# Shaping a nanobody against YazB

The starting design is a 126-residue nanobody with no reliably predicted position on its target, YazB, an uncharacterized helix-turn-helix transcriptional regulator from Bacillus subtilis.

Target: MEAEIWGRRIRAFRKLKGYTQEGFAKALGISVSILGEIERGNRLPSAAIIQDAADVLNISADELAPPEK

Starting design: EVQLVESGGGLVQPGGSLRLSCAASGFDIGERAMYWVRQAPGKGLEWVATIGAGEGDIYYVDSVKGRFTISRDNAKKSLYLQMNSLRAEDTAVYYCARLGRNPSGSILLIFAAAYRGQGTLVTVSS

Predicted structure:
């Protein structure tokens, strides 16, 4: 549900910016397994992960966030 | 405002040890990924270690694995790098860093635009 939308957006931005899952996980300081769960929508990213992901991707957290309905 | 202040550098013989400290203010050091990076004389920045937010994971560049240990003490608002078995090639200015928004998408350049302090010089020489 919400985790699925977050996961798709994080994966899309990661790929757009040219990061591998391994490289992105190292930059975030999380395991590749946890990143995979997030990207597949099986884990909702924490506020800390969202902020660090936005910084690594060089976008704002608002740009990373799913569109509001 | 975010401030980071590194300390603990010095002159040490090969095989020696140093412990670097980083005093952080202006943010909760436990809620962000933190890094050590270094710059050897005449070279660009090199990533050394990552410690993730909260109960996050720890990563090291291959050249320091088994010799360096990154740690964090949230109560003291401090980040540490314990450096053992030092080698001449470890000579560099060491910076602690936290990512901020930057204009580059390159992995290498995200550390160039990060919040970091003045650095602390580590010289490994016999």
């Amino acid at each position: 549900m919400e985790a699925e939308i977050w996961g798709r957006r994080i994966r899309a931005f990661r790929k757009l910016k040219g990061y591998t899952q391994e490289g992105f996980a190292k930059a975030l300081g999380i395991s590749v397994s946890i990143l995979g769960e997030i990207e597949r929508g099986n884990r909702l990213p924490s506020a800390a992960i969202i902020q660090d992901a936005a910084d690594v991707l060089n976008i704002s957290a608002d740009e990373l966030a799913p569109p509001e309905k | 405002e975010v401030q980071l202040v590194e300390s603990g550098g010095g002159l040490v013989q090969p095989g020696g040890s140093l412990r670097l400290s980083c005093a952080a203010s202006g943010f909760d050091i436990g809620e962000r990924a933190m890094y050590w990076v270094r710059q050897a004389p005449g070279k660009g920045l090199e990533w050394v270690a990552t410690i993730g937010a909260g109960e996050g994971d720890i990563y090291y560049v291959d050249s320091v694995k088994g010799r360096f240990t990154i740690s964090r003490d949230n109560a003291k608002k401090s980040l540490y790098l314990q450096m053992n078995s030092l080698r001449a090639e470890d000579t560099a200015v060491y910076y602690c860093a936290r990512l901020g928004r930057n204009p580059s998408g390159s992995i290498l350049l995200i550390f160039a635009a990060a919040y970091r302090g003045q650095g602390t010089l580590v010289t490994v020489s016999s």

All structures and binding effects here are computed predictions, not experimental findings. Numbering runs sequentially along each chain, and residues belong to the binder unless marked as the target's. Each variant is made from the best design so far, called the reference, and its mutations carry forward only if it becomes the new reference.

## 1. Asp57Asn + Pro103Thr

This pair seems not to matter for predicted binding. Asn57, in the CDR2 loop, lies against target Ile30 and hydrogen-bonds to the backbone of target Gly29 and Ser31. In CDR3, the Thr103 backbone bonds to target Asn58. These contacts bring no clear advantage.

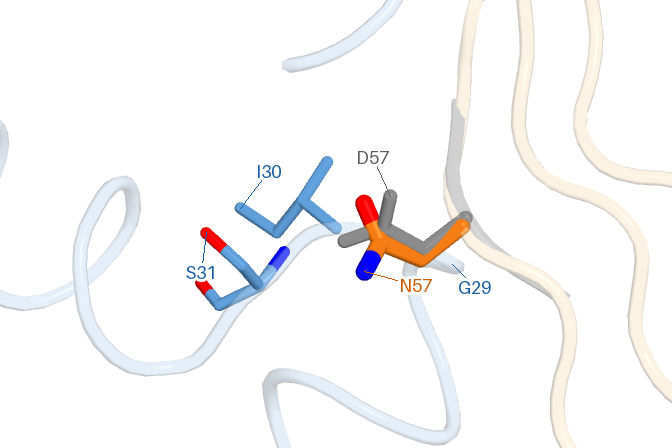
Asp57Asn beside target Gly29, Ile30 and Ser31, with the old side chain gray, the new one orange and target residues blue. The close-ups each come from a single predicted structure, whose polar contacts are dashed; the discussion ignores those that don't recur across predictions.

## 2. Ala53Tyr + Gly100Tyr

After these mutations, the binder is predicted to hold on more loosely than the reference. Small residues in CDR2 and CDR3 become bulky aromatics, but neither design docks convincingly, so contacts cannot explain the decline.

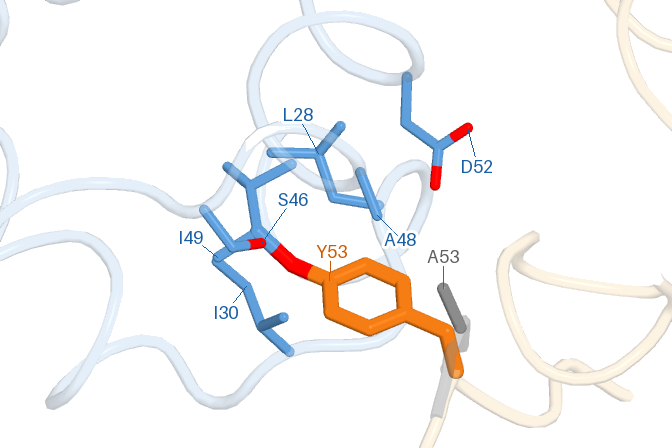
Ala53Tyr with target Leu28, Ile30, Ala48 and Asp52.

## 3. Asp57Thr + Asn102Arg + Pro103Ser

Computationally, this variant binds more favorably and becomes the reference. Thr57 makes the same contacts as Asn57 in variant 1, Arg102 grazes target Asn58, and Ser103 finds no lasting partner. Removing an acid and adding a base may suit a site containing target Asp52 and Asp55, though no single mutation can take the credit.

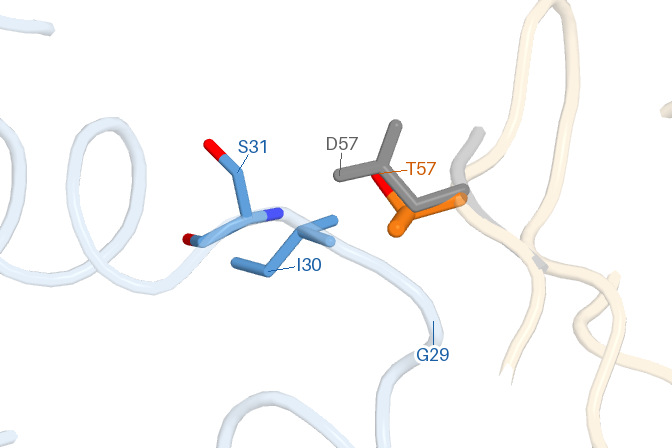
Asp57Thr with target Gly29, Ile30 and Ser31.

## 4. Gly56Tyr + Tyr59Asp

These CDR2 mutations seem to hurt predicted binding badly. In the reference, Gly56 skims target Gly29, while Tyr59 covers target Ala25, Lys26, Gly29 and Ile30 and hydrogen-bonds to the last one's backbone. The variant has no dependable placement, perhaps because a short, charged aspartate cannot replace that broad ring.

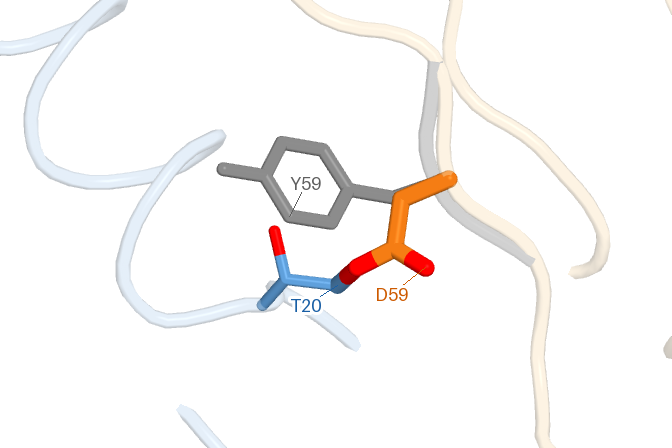
Tyr59Asp near target Thr20, with the old binder laid onto the new pose.

## 5. Thr57Gly + Arg102Asn + Ile107Leu

With these changes, the modelled grip is far looser than the reference's. The docking becomes uncertain, leaving neither Thr57's hydrogen bonds nor the light touches of Arg102 and Ile107 on target Asn58 assured. A more flexible CDR2 and the lost positive charge could both contribute.

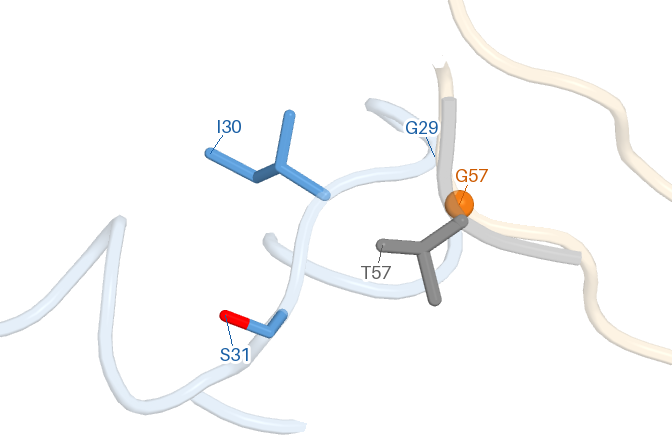
Thr57Gly with target Gly29, Ile30 and Ser31.

## 6. Ala53Tyr + Arg101Asn

Computed binding compares very unfavorably with the reference. Ala53 previously sat at the edge of target Ala48 and Asp52, and Arg101 brushed target Asp55, Ile59 and Ser60; now no clear arrangement emerges. Tyr53 appears in a second setback, which suggests crowding, though it is not tested alone.

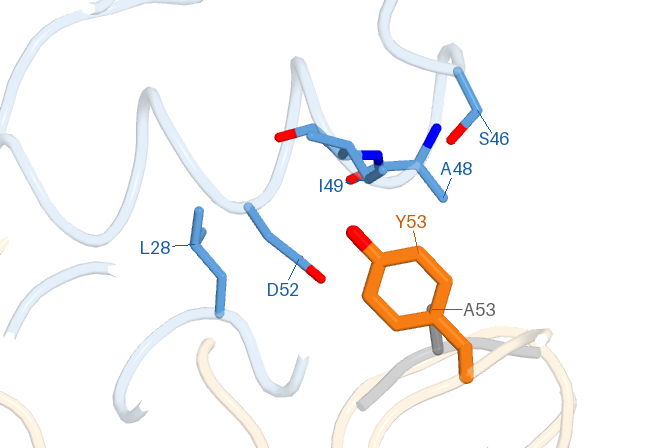
Ala53Tyr with target Leu28, Ala48, Ile49 and Asp52.

## 7. Leu99Pro + Ala112Gly

This CDR3 pair seems to help predicted binding greatly, and the variant becomes the reference. Leu99 rested on target Asp55 and Val56, whereas Pro99 keeps only the valine. Gly112 comes just within reach of target Tyr19 and Val56, where alanine had no stable contact.

Elsewhere, Tyr35 and Phe111 settle onto target Ala27, and Arg32 leaves target Gln51. Proline restricts the backbone and glycine frees it, so together they may reshape the loop and seat neighboring residues better.

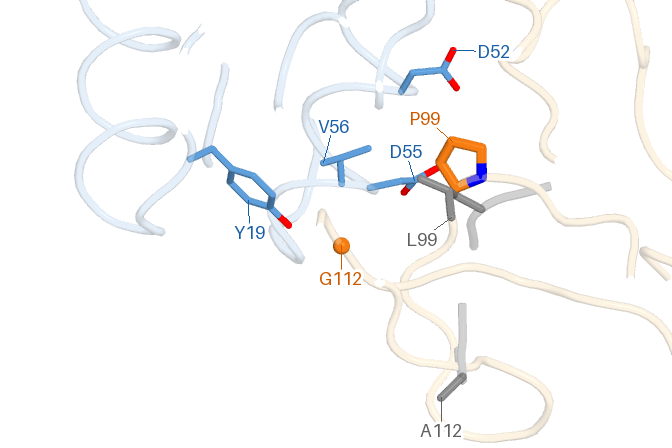
Leu99Pro + Ala112Gly with target Tyr19, Asp52, Asp55 and Val56.

## 8. Pro99Arg + Arg101Met

After these mutations, the binder is expected to hold on far more loosely. The reference sets Pro99 against target Val56 and Arg101 along target Asn58, Ile59 and Ser60, but the variant cannot be placed reliably. Net charge is unchanged, suggesting that loop shape or the location of the charge matters.

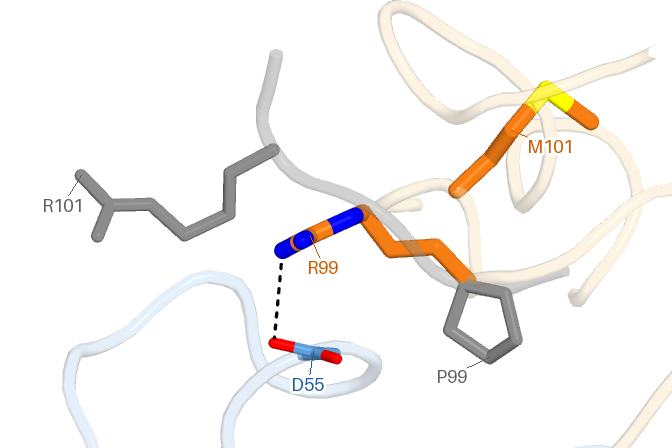
Pro99Arg + Arg101Met near target Asp55, with the old binder superimposed on the new pose.

## 9. Glu31Tyr + Arg32Gln + Pro99Tyr

Computationally, this variant binds far less favorably than the reference and lacks a settled orientation. In CDR1, Glu31 only grazed target Ala48, but Arg32 formed salt bridges with target Asp52 and Asp55, which neutral glutamine cannot make. Replacing Pro99 may add to the damage.

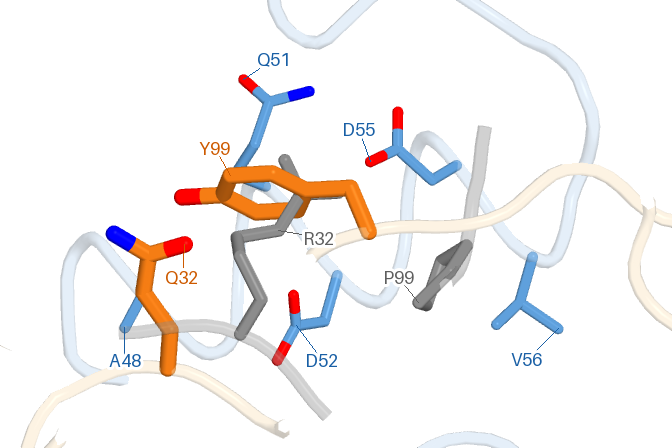
Arg32Gln + Pro99Tyr with target Gln51, Asp52, Asp55 and Val56.

## 10. Ser103Pro + Leu109Glu

These mutations seem to leave predicted binding about the same. Pro103 lightly meets target Asn58, and position 109 stays out of steady contact. Trp47 gains contact with target Lys26, and Arg101 and Arg102 gain hydrogen bonds, while Arg101 leaves target Ser60. Extra contacts need not mean a better design.

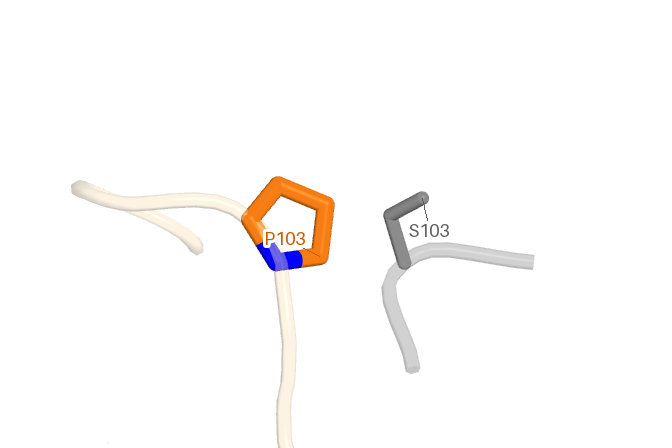
Ser103Pro, with the old binder laid onto the new pose and no target residue close enough to draw.

## 11. Arg32Tyr + Tyr59Gln + Phe111Met

With this trio, the predicted hold is far looser than the reference's. The mutations remove Arg32's salt-bridging charge, Tyr59's ring and the Phe111 ring that lay on target Ala27. No trustworthy docking remains, and any of these losses could be responsible.

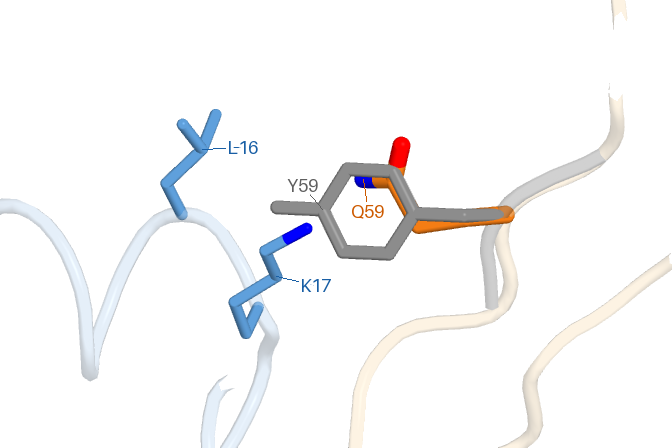
Tyr59Gln near target Leu16 and Lys17, with the old binder superimposed on the new pose.

## 12. Thr57Gly + Ser103Pro + Leu108Asp

In the computation, this variant binds less favorably than the reference. Gly57 keeps the backbone bond to target Gly29 but loses threonine's contacts with target Ile30 and Ser31. Positions 103 and 108 have no lasting partners before or after. Tyr59 and Arg101 also lose some packing, and these losses may outweigh gains such as an Arg98 salt bridge to target Asp55.

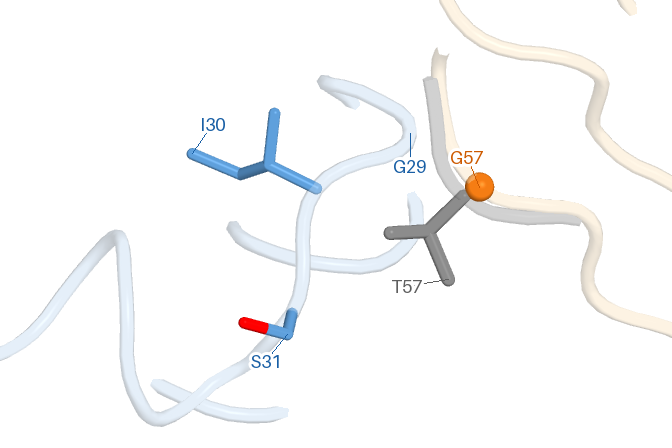
Thr57Gly beside target Gly29, Ile30 and Ser31.

## 13. Gly100Tyr + Arg101Trp

This pair seems to hurt predicted binding. Tyr100, like glycine, merely skims target Asp55, while Trp101 keeps arginine's packing partners and adds that aspartate. Contacts also grow elsewhere, so they do not explain the result. Losing a positive charge near an acidic patch is one possible cause.

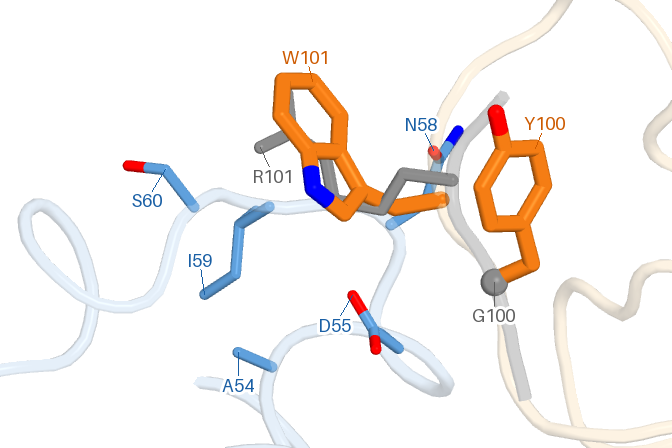
Gly100Tyr + Arg101Trp with target Asp55, Asn58, Ile59 and Ser60.

## 14. Gly52Thr + Gly112Val

After these substitutions, the modelled binder holds on far more loosely. Gly52 sat just beside target Leu28 and Gly29, and Gly112 beside target Tyr19 and Val56. With branched side chains there, the placement becomes doubtful, perhaps because one or both sites need glycine's small size or backbone freedom.

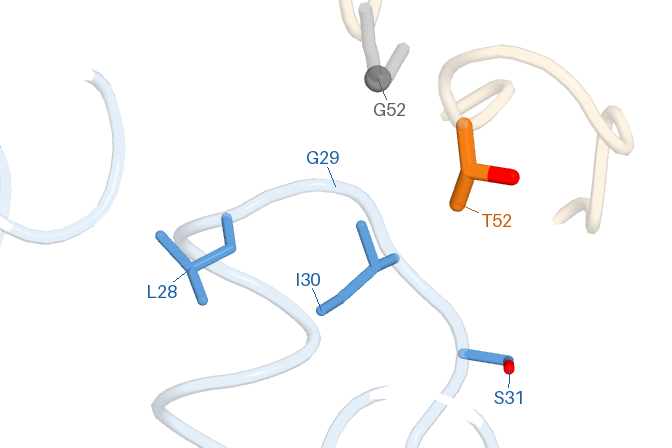
Gly52Thr with target Leu28, Gly29, Ile30 and Ser31.

## 15. Ala33Trp + Gly52Asn + Thr57Gln

Computed binding is far poorer than the reference's, with no well-defined pose. Ala33 had bonded through its backbone to target Asp52, while Gly52 and Thr57 lined the target stretch from Leu28 to Ser31. All three replacements are larger and may obstruct this close approach.

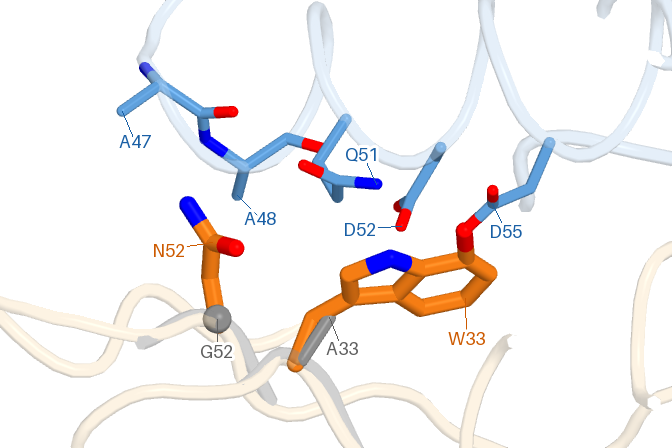
Ala33Trp + Gly52Asn near target Ala48, Gln51, Asp52 and Asp55, with the old binder laid onto the new pose.

## 16. Ser103Pro + Ile107Leu

This pair seems to help predicted binding slightly, and the variant becomes the reference. Pro103 brushes target Asn58, while Leu107, like isoleucine, makes no steady contact. Neighboring Arg102 gains hydrogen bonds to the backbone of target Asp55 and Val56. Proline may help orient it, although variants 10 and 12 carry the same proline with other mutations and show no benefit.

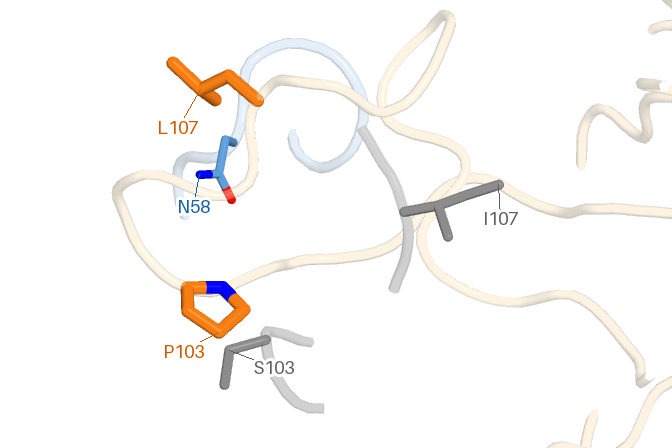
Ser103Pro + Ile107Leu with target Asn58.

## 17. Gly100Lys + Pro103Leu

After these mutations, the predicted hold is looser than the reference's. Lys100 only grazes target Asp55, as glycine did, and forms no salt bridge. Leu103 loses proline's light touch on target Asn58, and Arg102 loses its hydrogen bonds to target Asp55, Val56 and Asn58. That disruption may outweigh new contacts from Arg101 and Phe111.

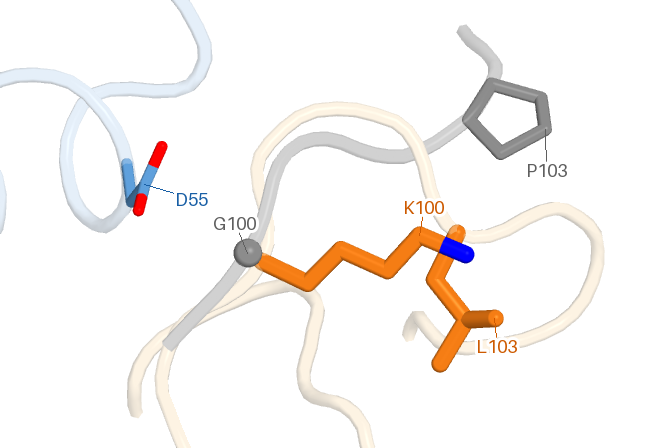
Gly100Lys + Pro103Leu with target Asp55.

## The resulting design and what YazB favors

Variant 16 is the best design overall, with a confidently modelled interface and far better predicted binding than the start. It carries Asp57Thr + Leu99Pro + Asn102Arg + Ile107Leu + Ala112Gly, with position 103 back to its original proline.

Final design: EVQLVESGGGLVQPGGSLRLSCAASGFDIGERAMYWVRQAPGKGLEWVATIGAGEGTIYYVDSVKGRFTISRDNAKKSLYLQMNSLRAEDTAVYYCARPGRRPSGSLLLIFGAAYRGQGTLVTVSS

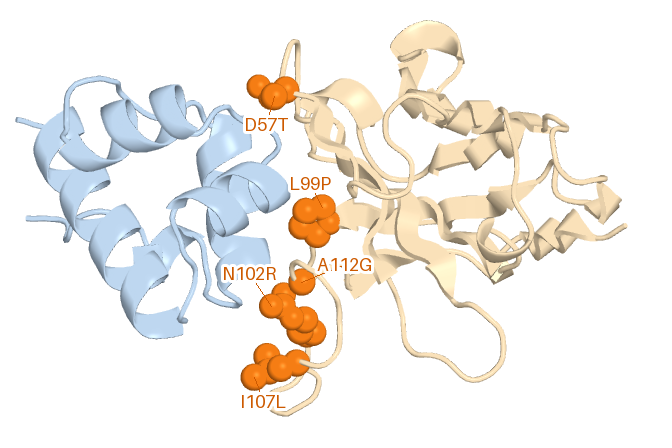
The final complex, with the target pale blue, the binder pale orange and side chains that differ from the start as orange spheres.

Along target Ala25 to Ser31, the predictions favor aromatic packing from Tyr35, Tyr59 and Phe111, together with hydrogen bonds to the target backbone from both tyrosines and the small polar Thr50 and Thr57. At target Asp52 and Asp55, they favor the positive charge of Arg32, with Ala33's backbone close by. From target Val56 to Ser60, they favor compact Pro99, accompanied by Gly112, and the long, hydrogen-bonding Arg101 and Arg102.

They disfavor larger residues at positions 33, 52, 53 and 100, valine at 112, glycine at 57, and removal of the interface arginines or Tyr59. Because the mutations come in groups, each single-position preference remains an inference.